# Edits to a minibinder against a YcaO domain-containing protein

The target was a YcaO domain-containing protein from Streptomycetaceae.

Target sequence: MTIDAYLGTIDRLRRREFPAVPGRSAMVESGPGFHIAGLRIGQELGDADPAEVAEAAEEFEAELTALATALSLRWGEPRTIDLAGPLERTARGLPVRPPLDTLCGYVPWMHGWRVPGRWIGVGVGQGGPGLPFQLLAAVGEAG

Starting binder sequence: SDVEARLNDEELELYRSLRRIVRERAGRRLAEEFVRLVSEFAGSSRALGLLRFFFSALARGASVEEALEKFEDVVRSR

Folding the sequences together gives this model.
């Protein structure tokens, strides 16, 4: 079962101090004020037909819904973190605060919660056509 | 082509995929318009972000025509 594993990863990241310098391990990218974790990475979709792509998207959306439901039992109803604005800012060459500068390239929106000192987000992302869907979690400093 | 020579490996893969999608969904003329817009920024530090911006519009359900209008606005405004 993967939901419990995702919850465990999110709990560890929520408690982990942010490093002073950006770094990456196998599944986690971290830096000043953030952690980003790849909870699940899908299969390559390079030659998948549209039905296969839609099926993969539905699977990841269902996992996101299940994860968000479980997190909502802890932290209440999520807010939507819309990443369209940050993405437009980066496209115009304007600064965007990490980790939004990285996330907006992959994830259109996230379910978000505030906890003491931090925000937590979960979402489904894709880096481009034919690239795998990913289930992602992010932890950042609350402003 | 000259545009492709100015893109790094990640940008090139995304560009080719997006060009194919535009051609398949909206035809050769709009695919040529997409190529012309990319030629305005290929080689710049903005290239990856701009290509992702276009992809995001499509992923959110915009038509190719709508995505190209937004893309042109962002590419040509500073």
């Amino acid at each position: 079962m993967t939901i419990d594993a995702y919850l465990g990863t999110i709990d560890r990241l929520r408690r982990r101090e942010f490093p002073a310098v950006p770094g990456r391990s196998a599944m986690v990218e971290s830096g000043p004020g953030f952690h980003i974790a790849g909870l699940r990475i899908g299969q390559e979709l390079g030659d998948a037909d549209p039905a296969e792509v839609a099926e993969a998207a539905e699977e990841f959306e269902a996992e996101l819904t299940a994860l968000a439901t479980a997190l909502s039992l802890r932290w209440g109803e999520p807010r939507t973190i819309d990443l369209a604005g940050p993405l437009e800012r980066t496209a115009r060459g304007l600064p965007v605060r990490p980790p939004l500068d990285t996330l907006c390239g992959y994830v259109p929106w996230m379910h978000g919660w505030r906890v003491p000192g931090r925000w937590i987000g979960v979402g489904v992302g894709q880096g481009g056509p034919g690239l795998p869907f990913q289930l992602l979690a992010a932890v950042g400093e609350a402003g | 082509s000259d545009v492709e020579a100015r893109l790094n490996d990640e940008e090139l893969e995304l560009y080719r995929s997006l060009r194919r999608i535009v051609r398949e969904r909206a035809g050769r003329r709009l695919a040529e318009e997409f190529v012309r817009l990319v030629s305005e920024f290929a080689g710049s530090s903005r290239a990856l972000g701009l290509l992702r911006f276009f992809f995001s519009a499509l992923a959110r359900g915009a038509s190719v025509e709508e995505a190209l209008e937004k893309f042109e606005d962002v590419v040509r405004s500073r």

All structures were computer models, and every effect on binding was predicted from them, not measured.

## 1. V74D

V74D was expected to make a much weaker binder than the starting design. In binder helix 5, V74 had packed against target A91 and R92, and the mutant could not be placed reliably on the target. Although aspartate can pair with arginine, this site probably needed nonpolar packing more than charge.

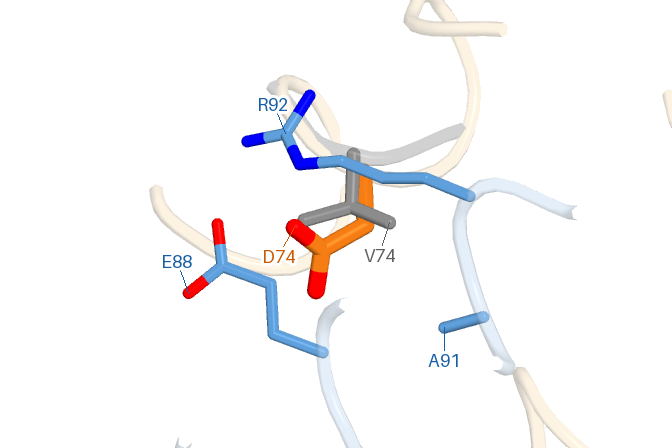
V74D overlaid on the starting pose near target E88, A91 and R92, with the old side chain gray, the new one orange and target residues blue. In every panel, a dashed line is a polar contact in that particular model; only those that persist from model to model count as bonds in the text.

## 2. D73M

Predicted affinity decreased sharply with D73M. Binder D73, also in helix 5, had formed a salt bridge with target R92. Uncharged methionine cannot make that pairing, which may explain why no dependable binding arrangement emerged.

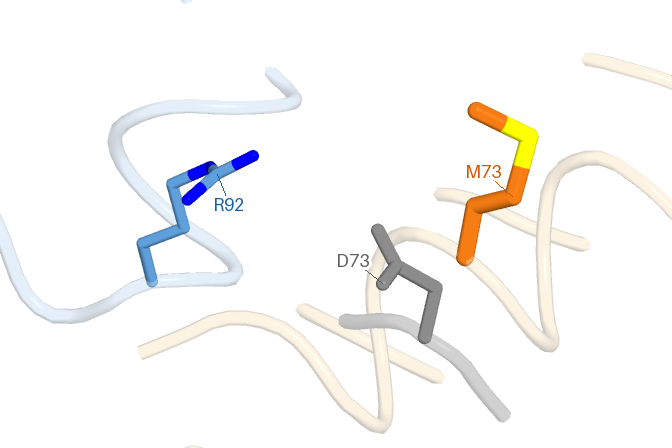
D73M beside target R92.

## 3. R46V

R46V was predicted to be strongly deleterious. From binder helix 4, R46 had hydrogen-bonded to the backbone of target A91 and lain against R92. The mutant's position on the target was uncertain, plausibly because valine has neither arginine's reach nor its hydrogen-bond donors.

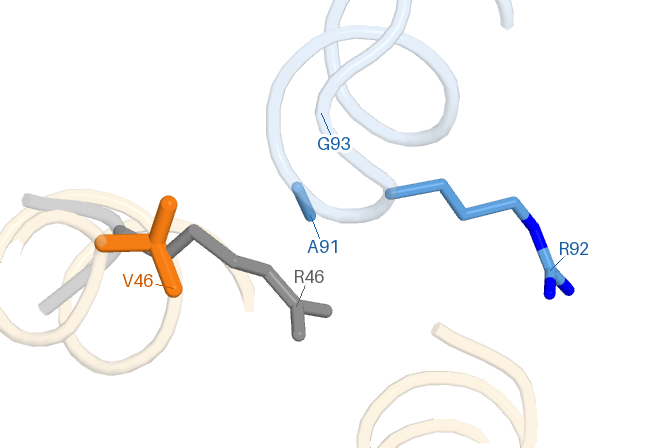
R46V with target A91, R92 and G93.

## 4. F55W

F55W was predicted to be neutral and was not kept. Binder F55, in helix 4, had covered the target loop from Q126 to P129. Tryptophan still touched Q126, G128 and P129, giving up G127 while adding a hydrogen bond to the Q126 backbone. Either aromatic ring appeared to suit this glycine-rich surface.

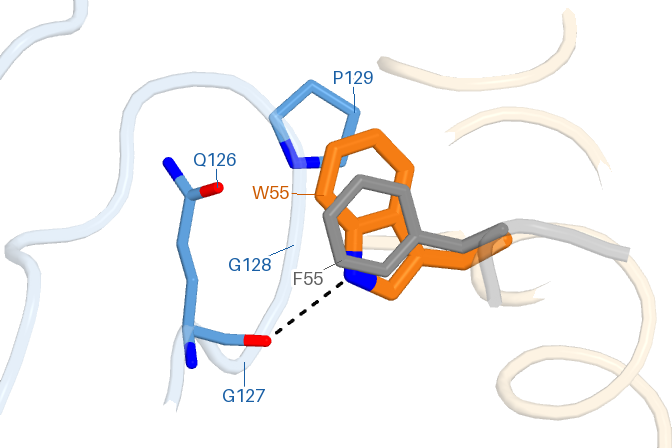
F55W against target Q126, G127, G128 and P129.

## 5. L14H

With L14H, predicted affinity increased, and this mutant became the working design. In binder helix 2, L14 had only grazed target G127, G128 and P129, whereas histidine packed against G128 and P129. Its flat ring probably fitted the exposed backbone and proline more closely. The gain came even though binder I21 lost contact with target P129, and binder F55 with target G127.

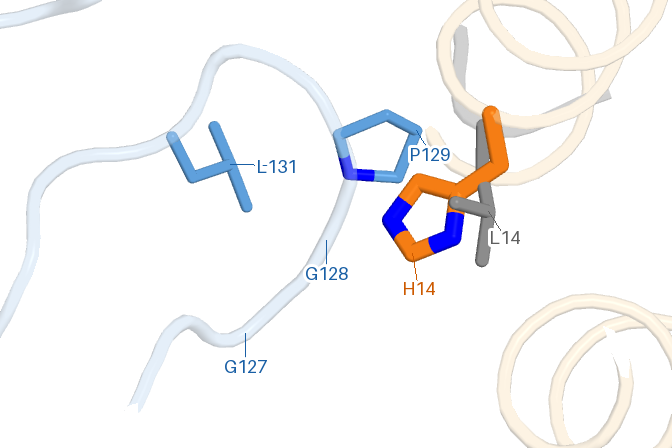
L14H near target G127, G128, P129 and L131.

## 6. V74Q

V74Q was expected to be a far weaker binder than the working design. Valine's contacts with target A91 and R92 gave way to an interface that could not be modelled with confidence. Glutamine is uncharged, so aspartate's charge was unlikely to be the only difficulty here: both edits replaced a compact nonpolar group with a polar one.

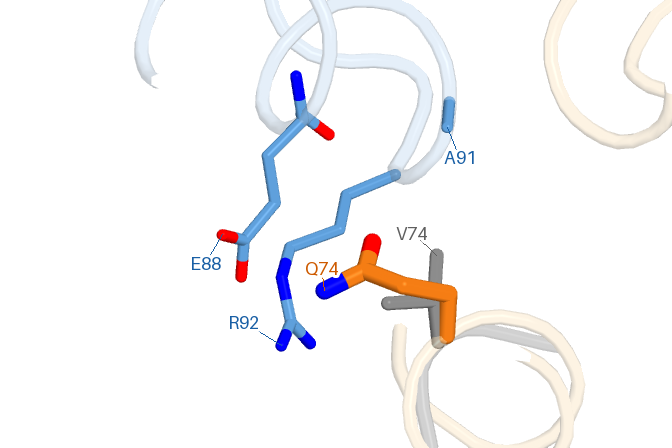
V74Q superimposed on the working design's pose, with target E88, A91 and R92.

## 7. L18F

L18F brought a large decrease in predicted affinity. Leucine and phenylalanine both packed against target P129 from binder helix 2, so the contacts did not explain the result. An aromatic ring next to a proline was no guarantee of improvement.

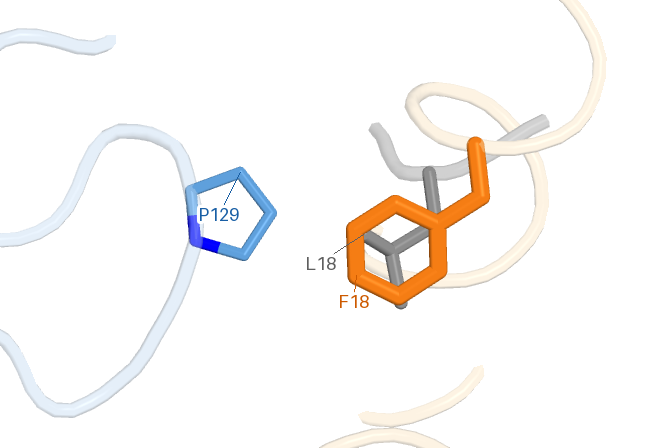
L18F next to target P129.

## 8. F53I

F53I was predicted to be highly deleterious. Like phenylalanine, isoleucine reached from binder helix 4 to target L87, E88 and A91, but neighbouring contacts shifted. Binder R52 gained contact with target L87, while binder R60 left target A84 and binder V74 left target A91 and R92. The smaller, branched side chain may have changed how the binder sat against this target helix.

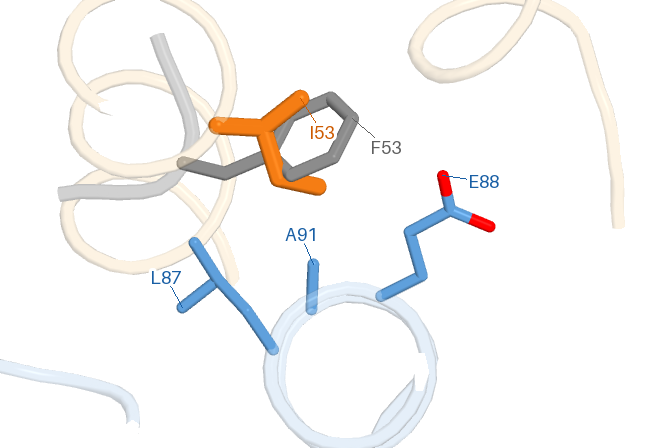
F53I facing target L87, E88 and A91.

## 9. R60L

R60L was predicted to be beneficial and joined L14H in the working design. In binder helix 4, R60 had formed a salt bridge with target D82, hydrogen-bonded to the P108 backbone, and touched A84 and P108. Leucine retained only the packing on P108, so the contacts alone did not account for the gain. Possibly the polar bonds had barely repaid the cost of immobilizing arginine and stripping away its water.

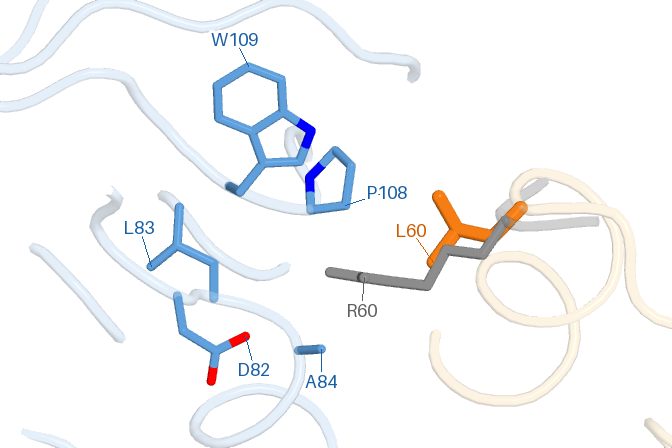
R60L among target D82, L83, A84, P108 and W109.

## 10. R52Y

Predicted affinity decreased steeply with R52Y. Binder R52, in helix 4, had rested against target G105, and tyrosine touched L87 and G127 as well. However, binder H14 lost a hydrogen bond that it made to the target G127 backbone in the working design, and binder R46 lost a contact with target G93. The rigid ring may have gained its contacts at the expense of better ones.

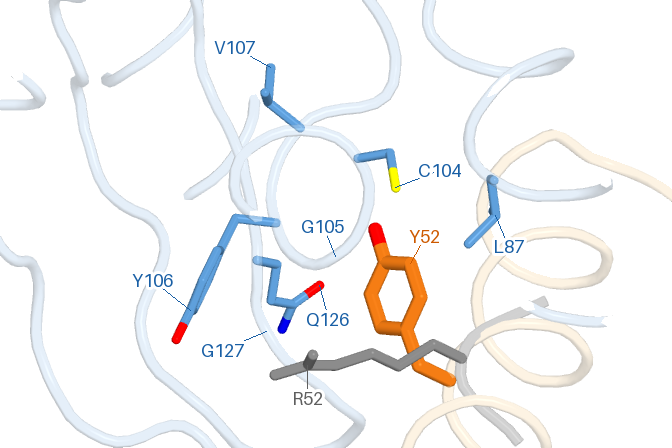
R52Y near target L87, G105, Y106 and G127.

## 11. F55M

F55M was expected to yield a much weaker binder. Phenylalanine had lain across target Q126, G128 and P129, but methionine left the binder's placement unresolved. Since tryptophan had been tolerated, the loop seemed to need a broad, flat ring, and hydrophobicity alone was apparently insufficient.

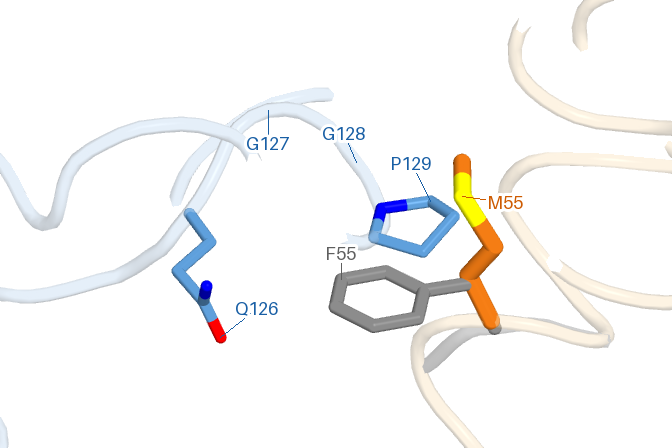
F55M laid onto the working design's pose, with target Q126 to P129.

## 12. R52H

R52H was predicted to be severely deleterious. Arginine had packed against target G105, and no trustworthy complex was obtained with histidine. Together with the tyrosine mutant, this suggested that the site favored a long, flexible, positively charged side chain over a ring.

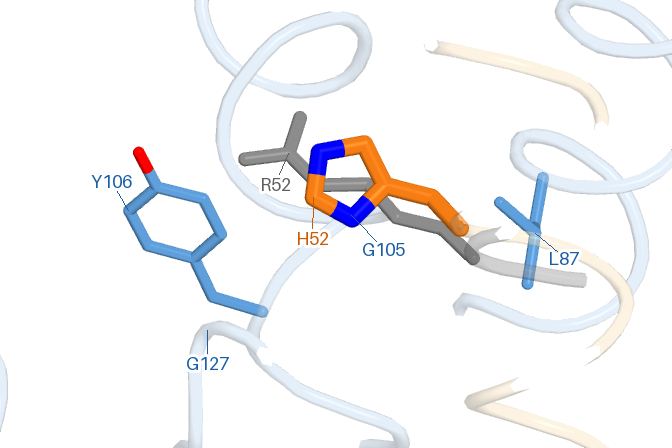
R52H with target L87, G105, Y106 and G127.

## 13. V74R

V74R caused a large decrease in predicted affinity, and the mutant had no well-defined binding mode. Arginine would put bulk and positive charge where valine had met target A91 and R92. Acidic, neutral polar and basic replacements had all fared poorly, pointing to the loss of valine's nonpolar fit as the shared cause.

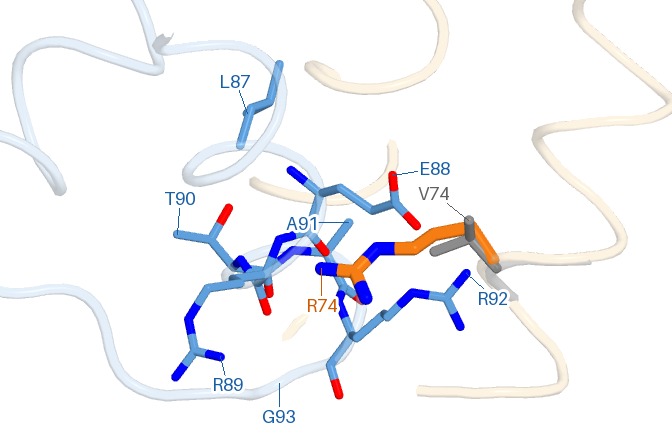
V74R overlaid on the working design's pose, beside target L87 to G93.

## 14. G49A

G49A was expected to be a stronger binder and was added to L14H/R60L in the working design. In binder helix 4, G49 had made only marginal contact with target L87, T90 and A91. Alanine packed against T90, and binder R52 gained a hydrogen bond to the target G127 backbone. The methyl group probably filled a small gap, and alanine's greater helix propensity may also have helped.

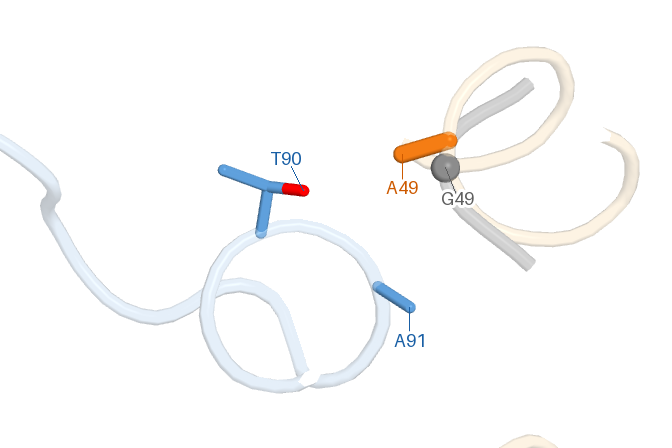
G49A beside target T90 and A91.

## 15. L50E

L50E was predicted to be strongly deleterious. Binder L50, in helix 4, had packed against target A91, and the mutant could not be positioned with any certainty. Burying a carboxylate against alanine's methyl group would probably be costly, even with target R92 nearby.

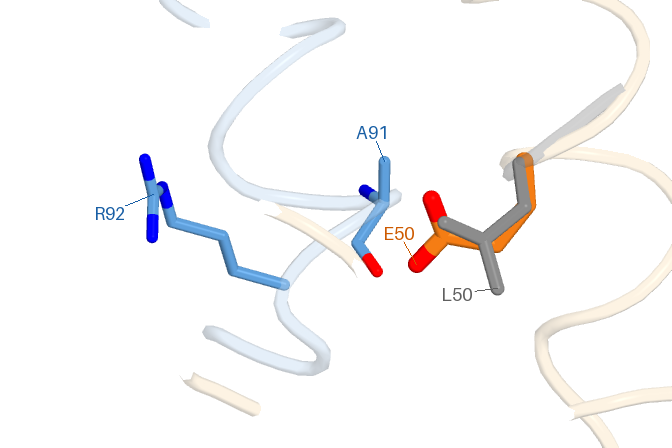
L50E superimposed on the working design's pose, with target A91 and R92.

## 16. R46M

With R46M, predicted affinity decreased greatly. Methionine packed against target A91 and G93 but lacked arginine's hydrogen bond to the A91 backbone and its contact with R92. Binder H14 also lost its packing on target G128. Neither short valine nor long methionine had substituted for arginine, implying that its polar tip mattered.

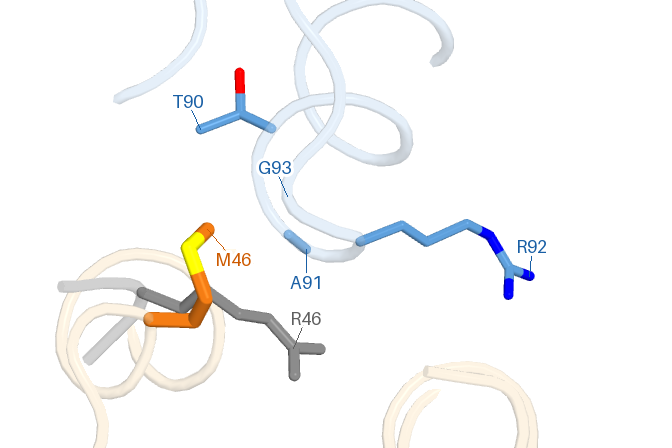
R46M against target T90, A91, R92 and G93.

## 17. F55N

F55N was expected to be a far weaker binder. Of phenylalanine's partners, target Q126, G128 and P129, asparagine touched only P129. Binder F53 also lost contact with target L87, and binder L60 with target P108. The small amide probably covered too little of the loop, consistent with the aromatic preference at this position.

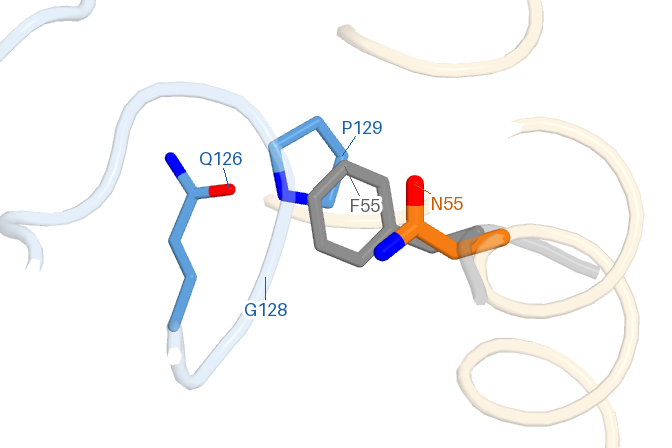
F55N near target Q126, G128 and P129.

## The final design and the target's preferences

The best design was L14H/G49A/R60L. It was predicted to be a much stronger binder than the starting design, and its interface was modelled with confidence.

Final binder sequence: SDVEARLNDEELEHYRSLRRIVRERAGRRLAEEFVRLVSEFAGSSRALALLRFFFSALALGASVEEALEKFEDVVRSR

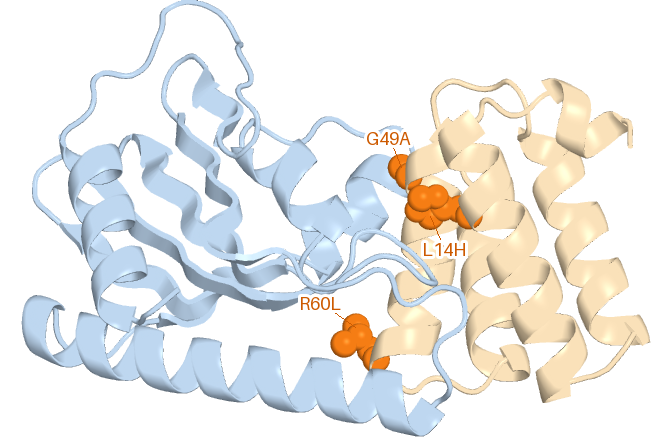
The final complex, with the target pale blue, the binder pale orange and the side chains changed from the start as orange spheres.

Along the target helix from L87 to R92, the predictions favored close nonpolar packing bordered by specific polar bonds. Binder A49 met target T90, while binder L50, F53 and V74 gathered around target A91. Binder R46 hydrogen-bonded to the target A91 backbone, and target R92 was held by a salt bridge from binder D73 and a hydrogen bond from binder S77, which was never varied.

At the target's Q126 to P129 loop, the predictions favored flat rings: histidine at binder position 14 and phenylalanine or tryptophan at 55, with binder S17 and L18 also resting on target P129. Arginine was preferred at binder position 52, where in the final model it hydrogen-bonded to target Y106 and the backbones of G105 and G127. At binder position 60, leucine against target P108 was favored over a salt-bridging arginine.

The predictions argued against polar or charged side chains at binder position 74, glutamate at 50, and nonpolar replacements for R46 or D73. They also disfavored giving up the ring at 53 or 55, or introducing one at 18 or 52.